Engineer: The target is an SRPBCC domain-containing protein. The site is a largely hydrophobic helical stretch with neighbouring loops and strands, and our binder is a 78-residue helical minibinder.

Target sequence: MQATEQTTIRWPEEFQPDRCAVHVRNELEIAAPASHVWSWLVHARLWPTYYDNSHNVVFVTDTDSSILRENTRFTWRTFDVNLQSQVREYVEGERIAWDARGLLGLYVYHAWLIIPRDEHNCLVITEEAQHGLPARMSKLFFPNRMYTQHQRWLEQLQLMAKQGLPSEK

Starting binder: DFSVFRGLSPEEKEAKRQEGADILADHPDEAHDVLLHIVATASLPPEEKAELYRELAEALRRGEPILRERRRETGEPQ

Computed backbone of the complex, before any changes:
């Protein structure tokens, strides 16, 4: 498949991967409807229930919701790092991306793209790019950690999406 | 993985330490805090974190005279 605007991540200028200290790309063909994967992905309050590298998801805006939307600000912990995050791209059922800031100049952009194959299958792509000294040092000493965990997130999304949709309770 | 150095030869470990020191060469005010951050965010048992800290701190110490000399040669502020 040739890469096109519809099949690739849309990067803000400051996060073009060749300008960032770190860039990781993952994908998985998921045996579940795209809408199911989307529902679990955007239901950020439930991330810790199925992705054990996520903790303490707290919405700063949209506080009466458990679902991310355009411009939602939220905080959470991942890789033992506290992040202040904001959704920057939101195309219902198709794309979501957020930037985030951590201590010591860590500044990241994490993007998702869901491409339906048929009623029961989709391709899910996720990529992250990072700036900052902590990112450079983490890549040097733990070069496979983010790739491994993001692949696990994709695998857990498949498991949850195959079972159904998130409960609203 | 528990250790970034698992499976590396002594030469490869030293190269990793030197590369870390080179990255931090332009950031002397942040270097120690970044080392602490890397150790704190490693998903390792406490004794392995202590070993990681010692290895990184030793690499930074060994590189400090060379990095300071390199800065003088380039005219950068100390």
């Amino acid at each position: 498949m040739q890469a096109t605007e519809q099949t690739t991540i849309r990067w803000p200028e400051e996060f073009q991967p060749d300008r960032c200290a770190v860039h990781v790309r993952n994908e998985l063909e998921i045996a579940a409807p795209a809408s199911h994967v989307w529902s679990w992905l955007v239901h950020a309050r439930l991330w810790p229930t199925y992705y054990d590298n996520s903790h303490n998801v707290v919405f700063v805006t949209d506080t009466d919701s458990s679902i991310l939307r355009e411009n939602t600000r939220f905080t959470w912990r991942t890789f033992d790092v506290n992040l202040q995050s904001q959704v920057r791209e939101y195309v219902e059922g198709e794309r979501i991306a957020w930037d985030a800031r951590g201590l010591l100049g860590l500044y990241v952009y994490h993007a998702w793209l869901i491409i339906p194959r048929d009623e029961h299958n989709c391709l899910v792509i996720t990529e992250e790019a990072q700036h900052g000294l902590p990112a450079r040092m983490s890549k040097l000493f733990f070069p496979n950690r983010m790739y491994t965990q993001h692949q696990r997130w994709l695998e857990q999304l498949q498991l949850m999406a195959k079972q159904g949709l998130p409960s609203e309770k | 993985d528990f250790s970034v150095f698992r499976g590396l030869s002594p030469e490869e470990k030293e190269a990793k330490r030197q590369e870390g020191a080179d990255i931090l060469a332009d950031h002397p005010d942040e270097a120690h805090d970044v080392l602490l951050h890397i150790v704190a965010t490693a998903s390792l048992p406490p004794e392995e974190k202590a070993e990681l800290y010692r290895e990184l701190a030793e690499a930074l110490r060994r590189g400090e005279p060379i990095l300071r000399e390199r800065r003088r040669e380039t005219g950068e502020p100390q």

Analyst: All structures and binding effects here come from computational prediction, not laboratory measurement. Each design edits the parent sequence, meaning the best binder so far.

Engineer: Val34, in the binder's second helix, touches target Leu133 and Met137. Does methionine in place of Val34 improve binding, or is it a liability?

Analyst: It's a predicted liability. Methionine adds target Leu104 and Pro134, but binder His37 loses both, so the longer chain may displace its neighbour.

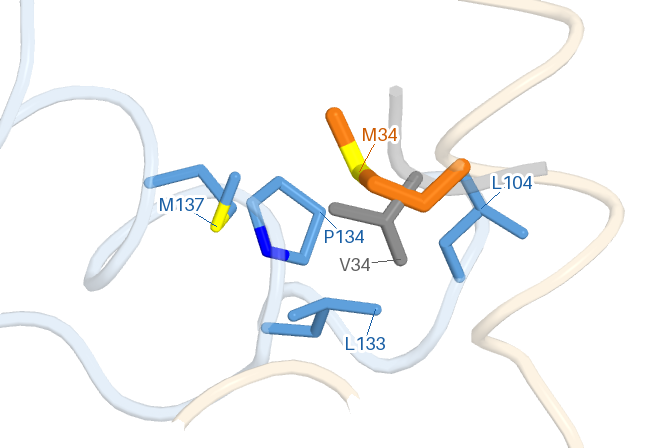
Methionine (orange) in place of Val34 (gray), with target Leu104, Leu133, Pro134 and Met137 (blue). Dashes in these pictures mark polar contacts in a single prediction; some don't hold up in repeat predictions, and the text doesn't count them.

Engineer: Leu56, in the binder's third helix, rests against target Phe141. Tighter or looser binding with arginine in its place?

Analyst: Much looser, as modelled. Arginine finds no lasting target contact, suggesting that this aromatic ring needs a nonpolar partner.

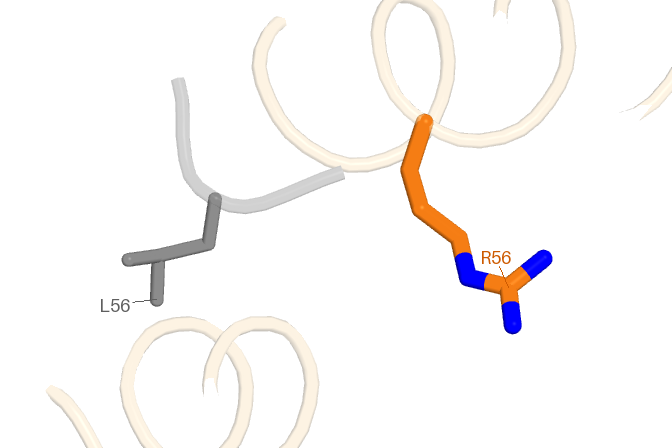
Arginine in place of Leu56, with the old binder laid onto the new pose.

Engineer: Binder Val4 touches target Phe141 and Pro143. Binder Thr41 touches target Asp80 and Val81, with a backbone hydrogen bond to Arg145. Can proline in place of Val4, plus arginine in place of Thr41, be regarded as beneficial?

Analyst: No, the pair is predicted to be detrimental. Proline meets target Phe141 and Phe142. Arginine gains hydrogen bonds to target Ser138 and the Phe79 backbone, but sits near positive Arg145. Repulsion is plausible, though neither edit is isolated.

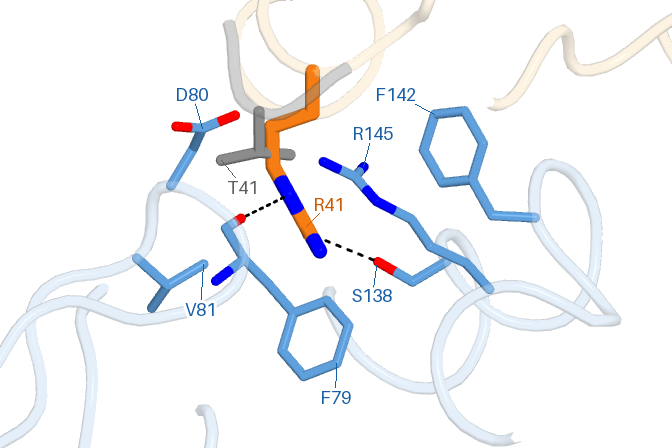
Arginine in place of Thr41, near target Phe79, Ser138 and Arg145.

Engineer: Ile23, in the binder's first helix, lies against target Arg136 and Met137. I'm worried tyrosine in its place might wreck binding. Should I be?

Analyst: Yes, binding is predicted to worsen sharply. No reliable bound arrangement emerges, so crowding by the ring is only a guess.

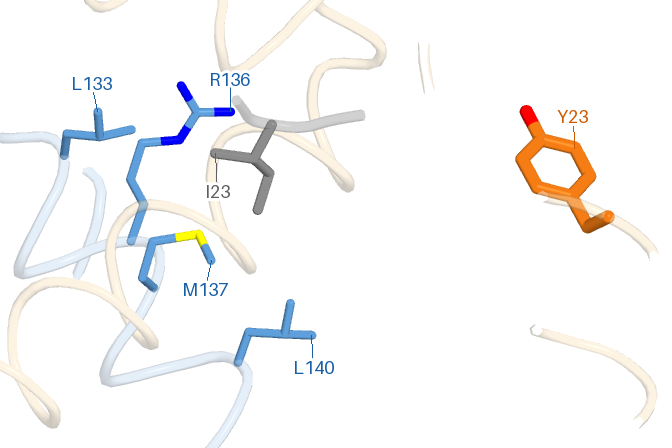
Tyrosine in place of Ile23, laid onto the earlier pose beside target Arg136 and Met137.

Engineer: Binder His37 touches target Leu104 and Pro134, while binder Ala59 has no consistent contact. Rate phenylalanine in place of His37 together with valine in place of Ala59.

Analyst: Beneficial, by prediction, and both enter the parent sequence. Phenylalanine adds target Val81, valine grazes target Phe141, and binder Ser43 gains a hydrogen bond to target Asp80. Fuller hydrophobic coverage may explain it, but the credit can't be divided.

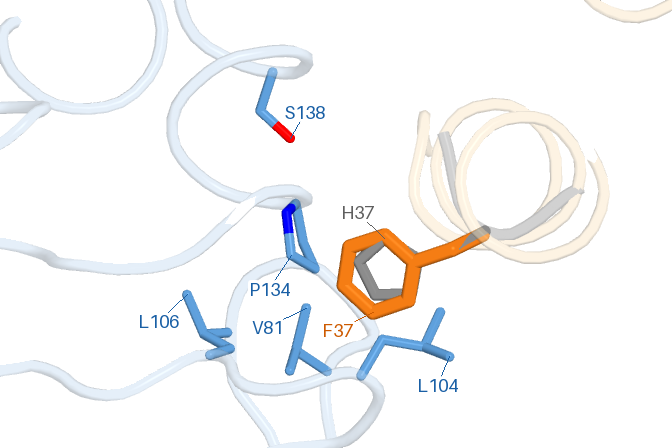
Phenylalanine in place of His37, among target Val81, Leu104 and Pro134.

Engineer: Binder Thr41 still contacts target Asp80, Val81 and Arg145. With glutamate in its place, does the binder hold on any differently?

Analyst: Yes, its predicted hold weakens. Glutamate gains a hydrogen bond to target Ser138 but loses contact with Asp80, perhaps because the two acids repel.

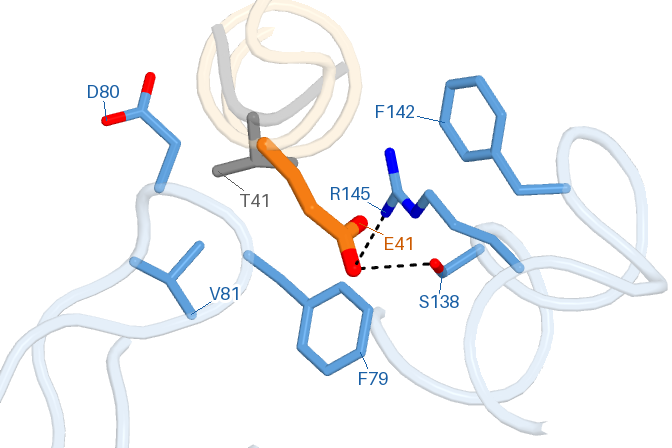
Glutamate in place of Thr41, near target Asp80, Val81 and Ser138.

Engineer: Binder Lys16, in the first helix, touches target Leu140 and hydrogen-bonds to its backbone. Does phenylalanine in place of Lys16 help, or is it a liability?

Analyst: A liability, as computed. The ring keeps the packing but cannot donate that hydrogen bond, which probably matters. Contacts also shift elsewhere.

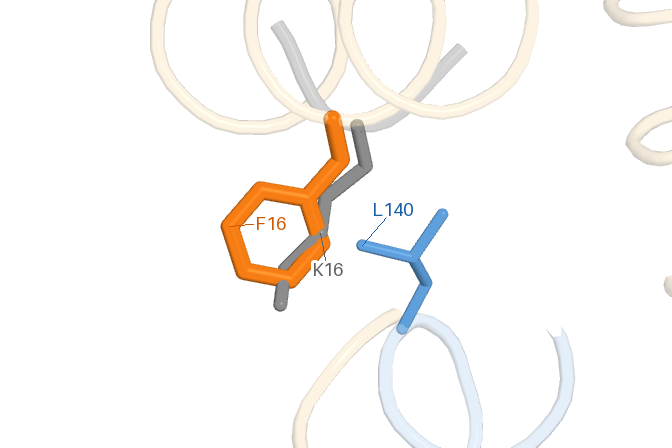
Phenylalanine in place of Lys16, beside target Leu140.

Engineer: Ala42, in the loop after the binder's second helix, touches target Phe142. Tighter or looser with glutamate in its place?

Analyst: Looser, in the prediction, despite a new salt bridge to target Arg145. Binder Thr41 loses its backbone bond to that arginine, and binder Ile38 leaves target Ser138, so fitting glutamate seems to disturb the neighbours.

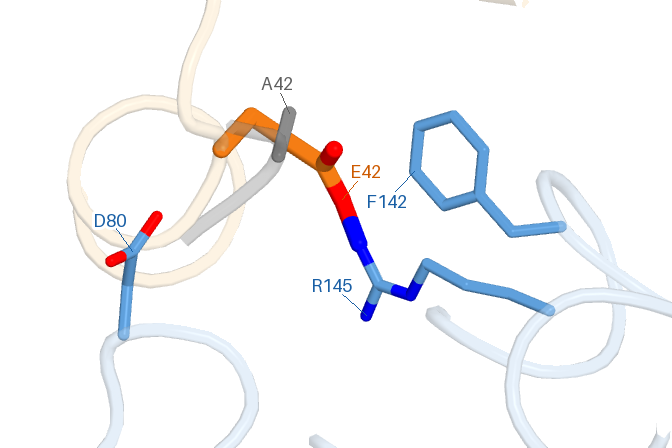
Glutamate in place of Ala42, with target Asp80, Phe142 and Arg145.

Engineer: Binder Phe37 covers target Val81, Leu104 and Pro134, and binder Thr41 meets target Asp80, Val81 and Arg145. Is tyrosine in place of Phe37, with histidine in place of Thr41, beneficial?

Analyst: No, the modelled effect is detrimental. Tyrosine adds target Leu103, but histidine retains only Asp80. Losing Val81 and the backbone bond there may be the cost, although either edit could be responsible.

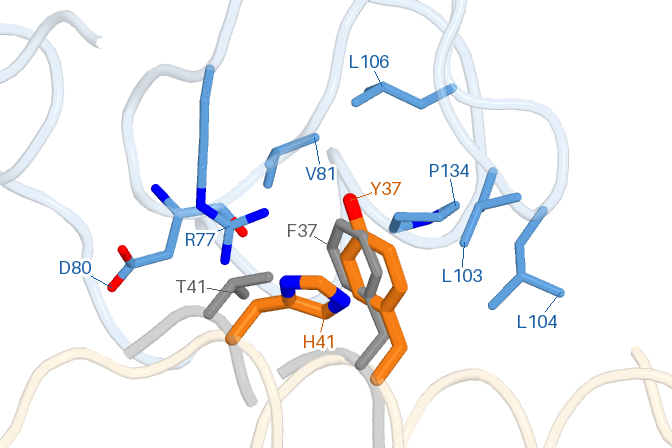
Tyrosine in place of Phe37 and histidine in place of Thr41, near target Asp80, Val81, Leu103 and Leu104.

Engineer: Binder loop residue Ser43 hydrogen-bonds to target Asp80. Should I worry about glutamine in its place?

Analyst: No, it's expected to enhance binding, and it joins the parent sequence. Glutamine instead hydrogen-bonds to target Asn53 and lies against Phe79, probably thanks to its longer reach.

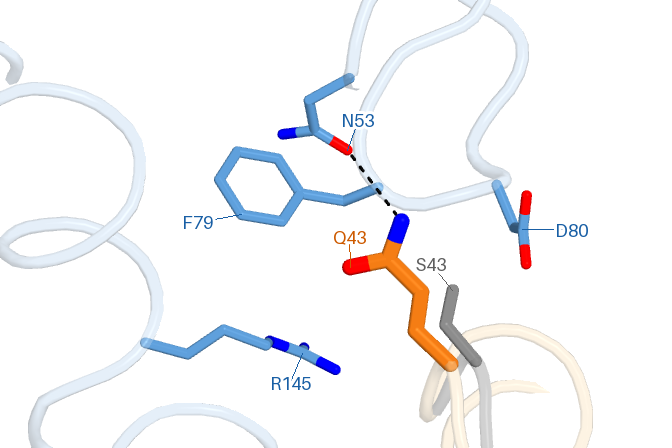
Glutamine in place of Ser43, with target Asn53, Phe79 and Asp80.

Engineer: Binder Asp33, in the second helix, touches target Leu104. Rate proline in place of Asp33.

Analyst: Predicted neutral, so the parent sequence stays. Proline keeps that contact, suggesting the charge isn't essential.

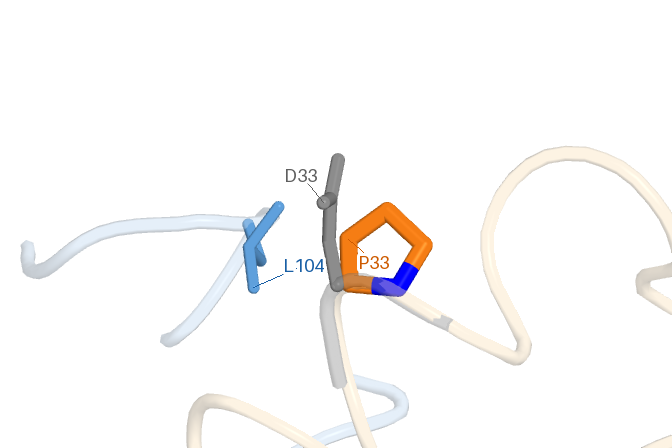
Proline in place of Asp33, beside target Leu104.

Engineer: Binder Ala42 now touches target Phe142 and makes a backbone hydrogen bond to Arg145. Does leucine in place of Ala42 change the hold?

Analyst: Yes, the predicted hold is far weaker. Leucine keeps Phe142 but loses the bond, and binder Val4, Leu24 and Phe37 each lose a contact. Its bulk may shift the whole binder.

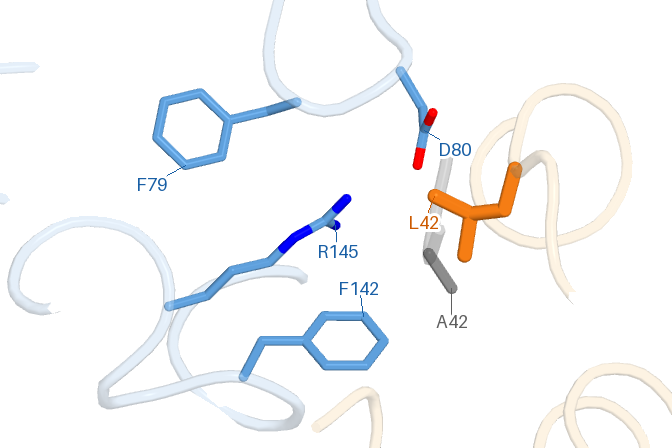
Leucine in place of Ala42 near target Phe142 and Arg145, with the old binder laid onto the new pose.

Engineer: Binder Phe37 still covers target Val81, Leu104 and Pro134. Is aspartate in its place an improvement or a liability?

Analyst: A predicted liability. Only the Leu104 contact survives; a short, charged group presumably suits this greasy patch poorly.

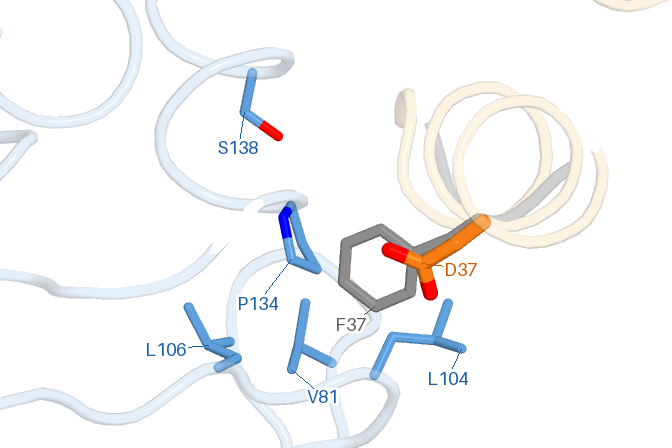
Aspartate in place of Phe37, with target Val81, Leu104 and Pro134.

Engineer: Binder Gln43 meets target Asn53 and Phe79, and Leu52 in the binder's third helix touches target Phe142. Tighter or looser with phenylalanine in place of Gln43 and tyrosine in place of Leu52?

Analyst: Far looser, as computed. Phenylalanine adds target Gln149 but loses the hydrogen bond to Asn53, while tyrosine adds target Phe141. The missing bond or crowding by either ring could be responsible.

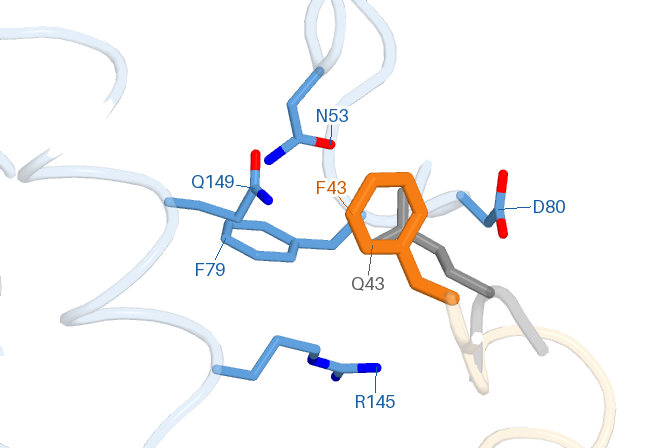
Phenylalanine in place of Gln43, near target Asn53, Phe79 and Gln149.

Engineer: Pro65, in the binder's third helix, has no regular target contact. Can alanine in its place be considered beneficial?

Analyst: Yes, it's predicted to be beneficial, and the parent sequence takes it. Alanine also stays off the target, so contacts don't explain the gain. Replacing proline may steady the helix.

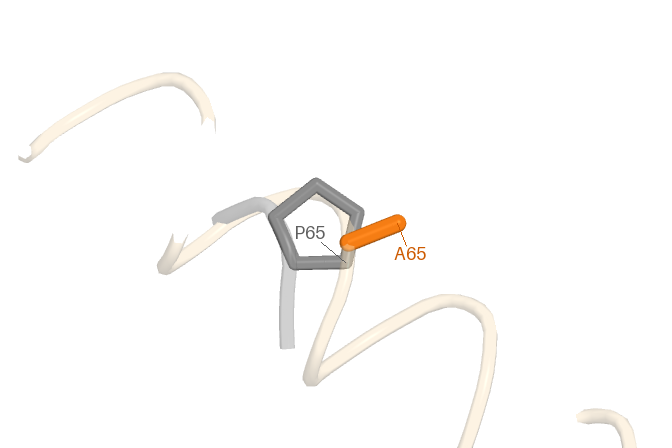
Alanine in place of Pro65, with no target residue close enough to draw.

Engineer: In this parent sequence, Ala42 touches just target Phe142. Should I worry about leucine in place of Ala42 here?

Analyst: Yes, binding is predicted to worsen. Leucine adds target Arg145, but binder Gln43 loses both its partners, again suggesting too little room.

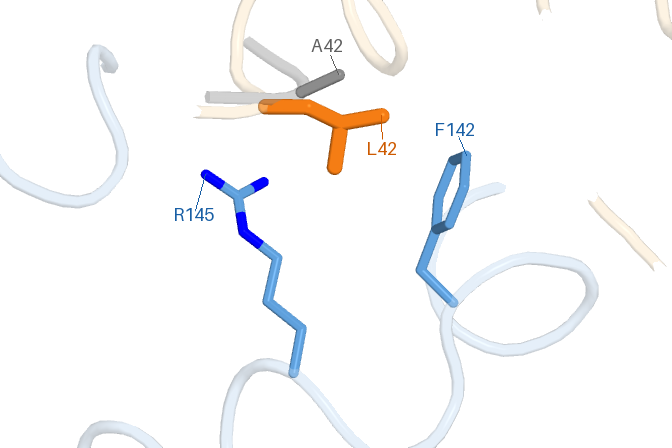
Leucine in place of Ala42, beside target Phe142 and Arg145.

Engineer: His27, in the loop after the binder's first helix, touches target Leu133. Rate leucine in place of His27.

Analyst: Very harmful, by prediction. The binder has no dependable placement, so contacts can't say why. Histidine may help shape the loop.

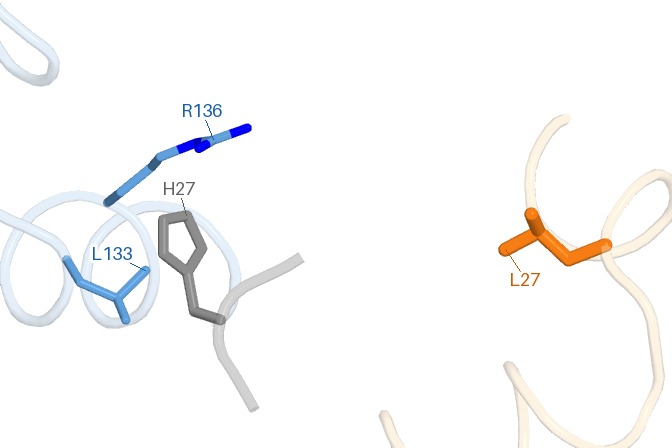
Leucine in place of His27, laid onto the earlier pose near target Leu133 and Arg136.

Engineer: Gly20, in the binder's first helix, only brushes target Met137, Leu140 and Phe141. With tyrosine in its place, does the binder hold on differently?

Analyst: Yes, it loses much of its modelled hold. Tyrosine contacts target Leu140 and Phe141, but binder Lys16 loses its hydrogen bond and binder Phe5 leaves Phe141. The ring may wedge the surfaces apart.

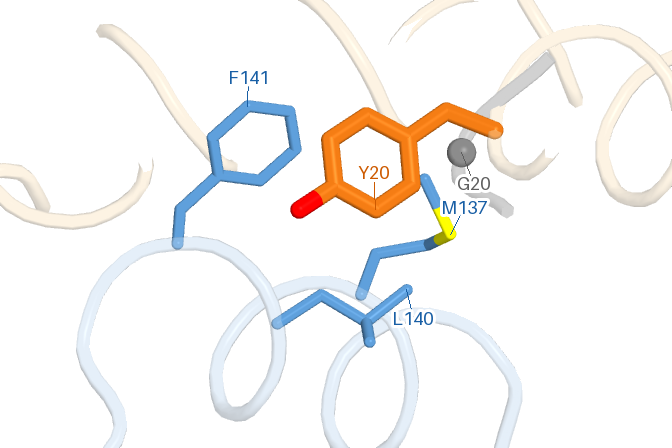
Tyrosine in place of Gly20, with target Met137, Leu140 and Phe141.

Engineer: Which design comes out best overall?

Analyst: The one with phenylalanine in place of His37, glutamine in place of Ser43, valine in place of Ala59 and alanine in place of Pro65. It is predicted to bind far better than the start, with a confidently modelled interface.

Final binder: DFSVFRGLSPEEKEAKRQEGADILADHPDEAHDVLLFIVATAQLPPEEKAELYRELAEVLRRGEAILRERRRETGEPQ

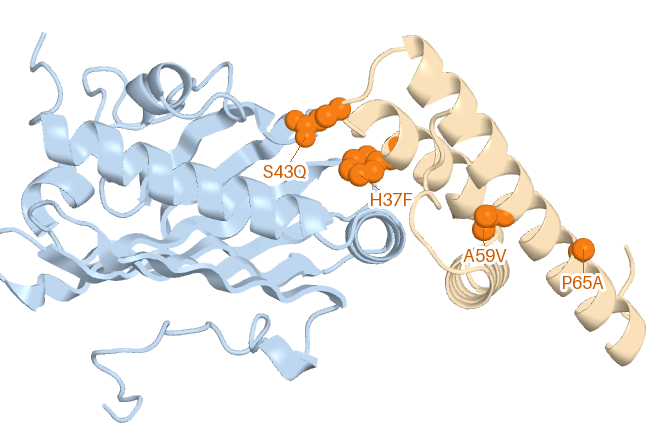
The final complex, with the target pale blue, the binder pale orange and the changed side chains as orange spheres.

Engineer: So what does this target want from a binder?

Analyst: The predictions favor closely fitted nonpolar side chains in the middle. Binder Ile23, Leu24, Val34 and Ile38 surround target Met137. Binder Val4, Phe5, Leu52, Leu56 and Val59 cover target Phe141 and Phe142, and binder Phe37 spans target Val81, Leu104 and Pro134.

At the rim, they favor hydrogen bonds: binder Lys16 to the target's Leu140 backbone, the binder's Thr41 backbone to target Arg145, and binder Gln43 to target Asn53. They also favor keeping binder His27, small residues at 20 and 42, and alanine over proline at 65.

They disfavor charge at binder positions 37, 41 and 56, and extra bulk at 23 and 34, at least among the substitutions tried. An added contact often fails to pay when neighbouring residues lose theirs.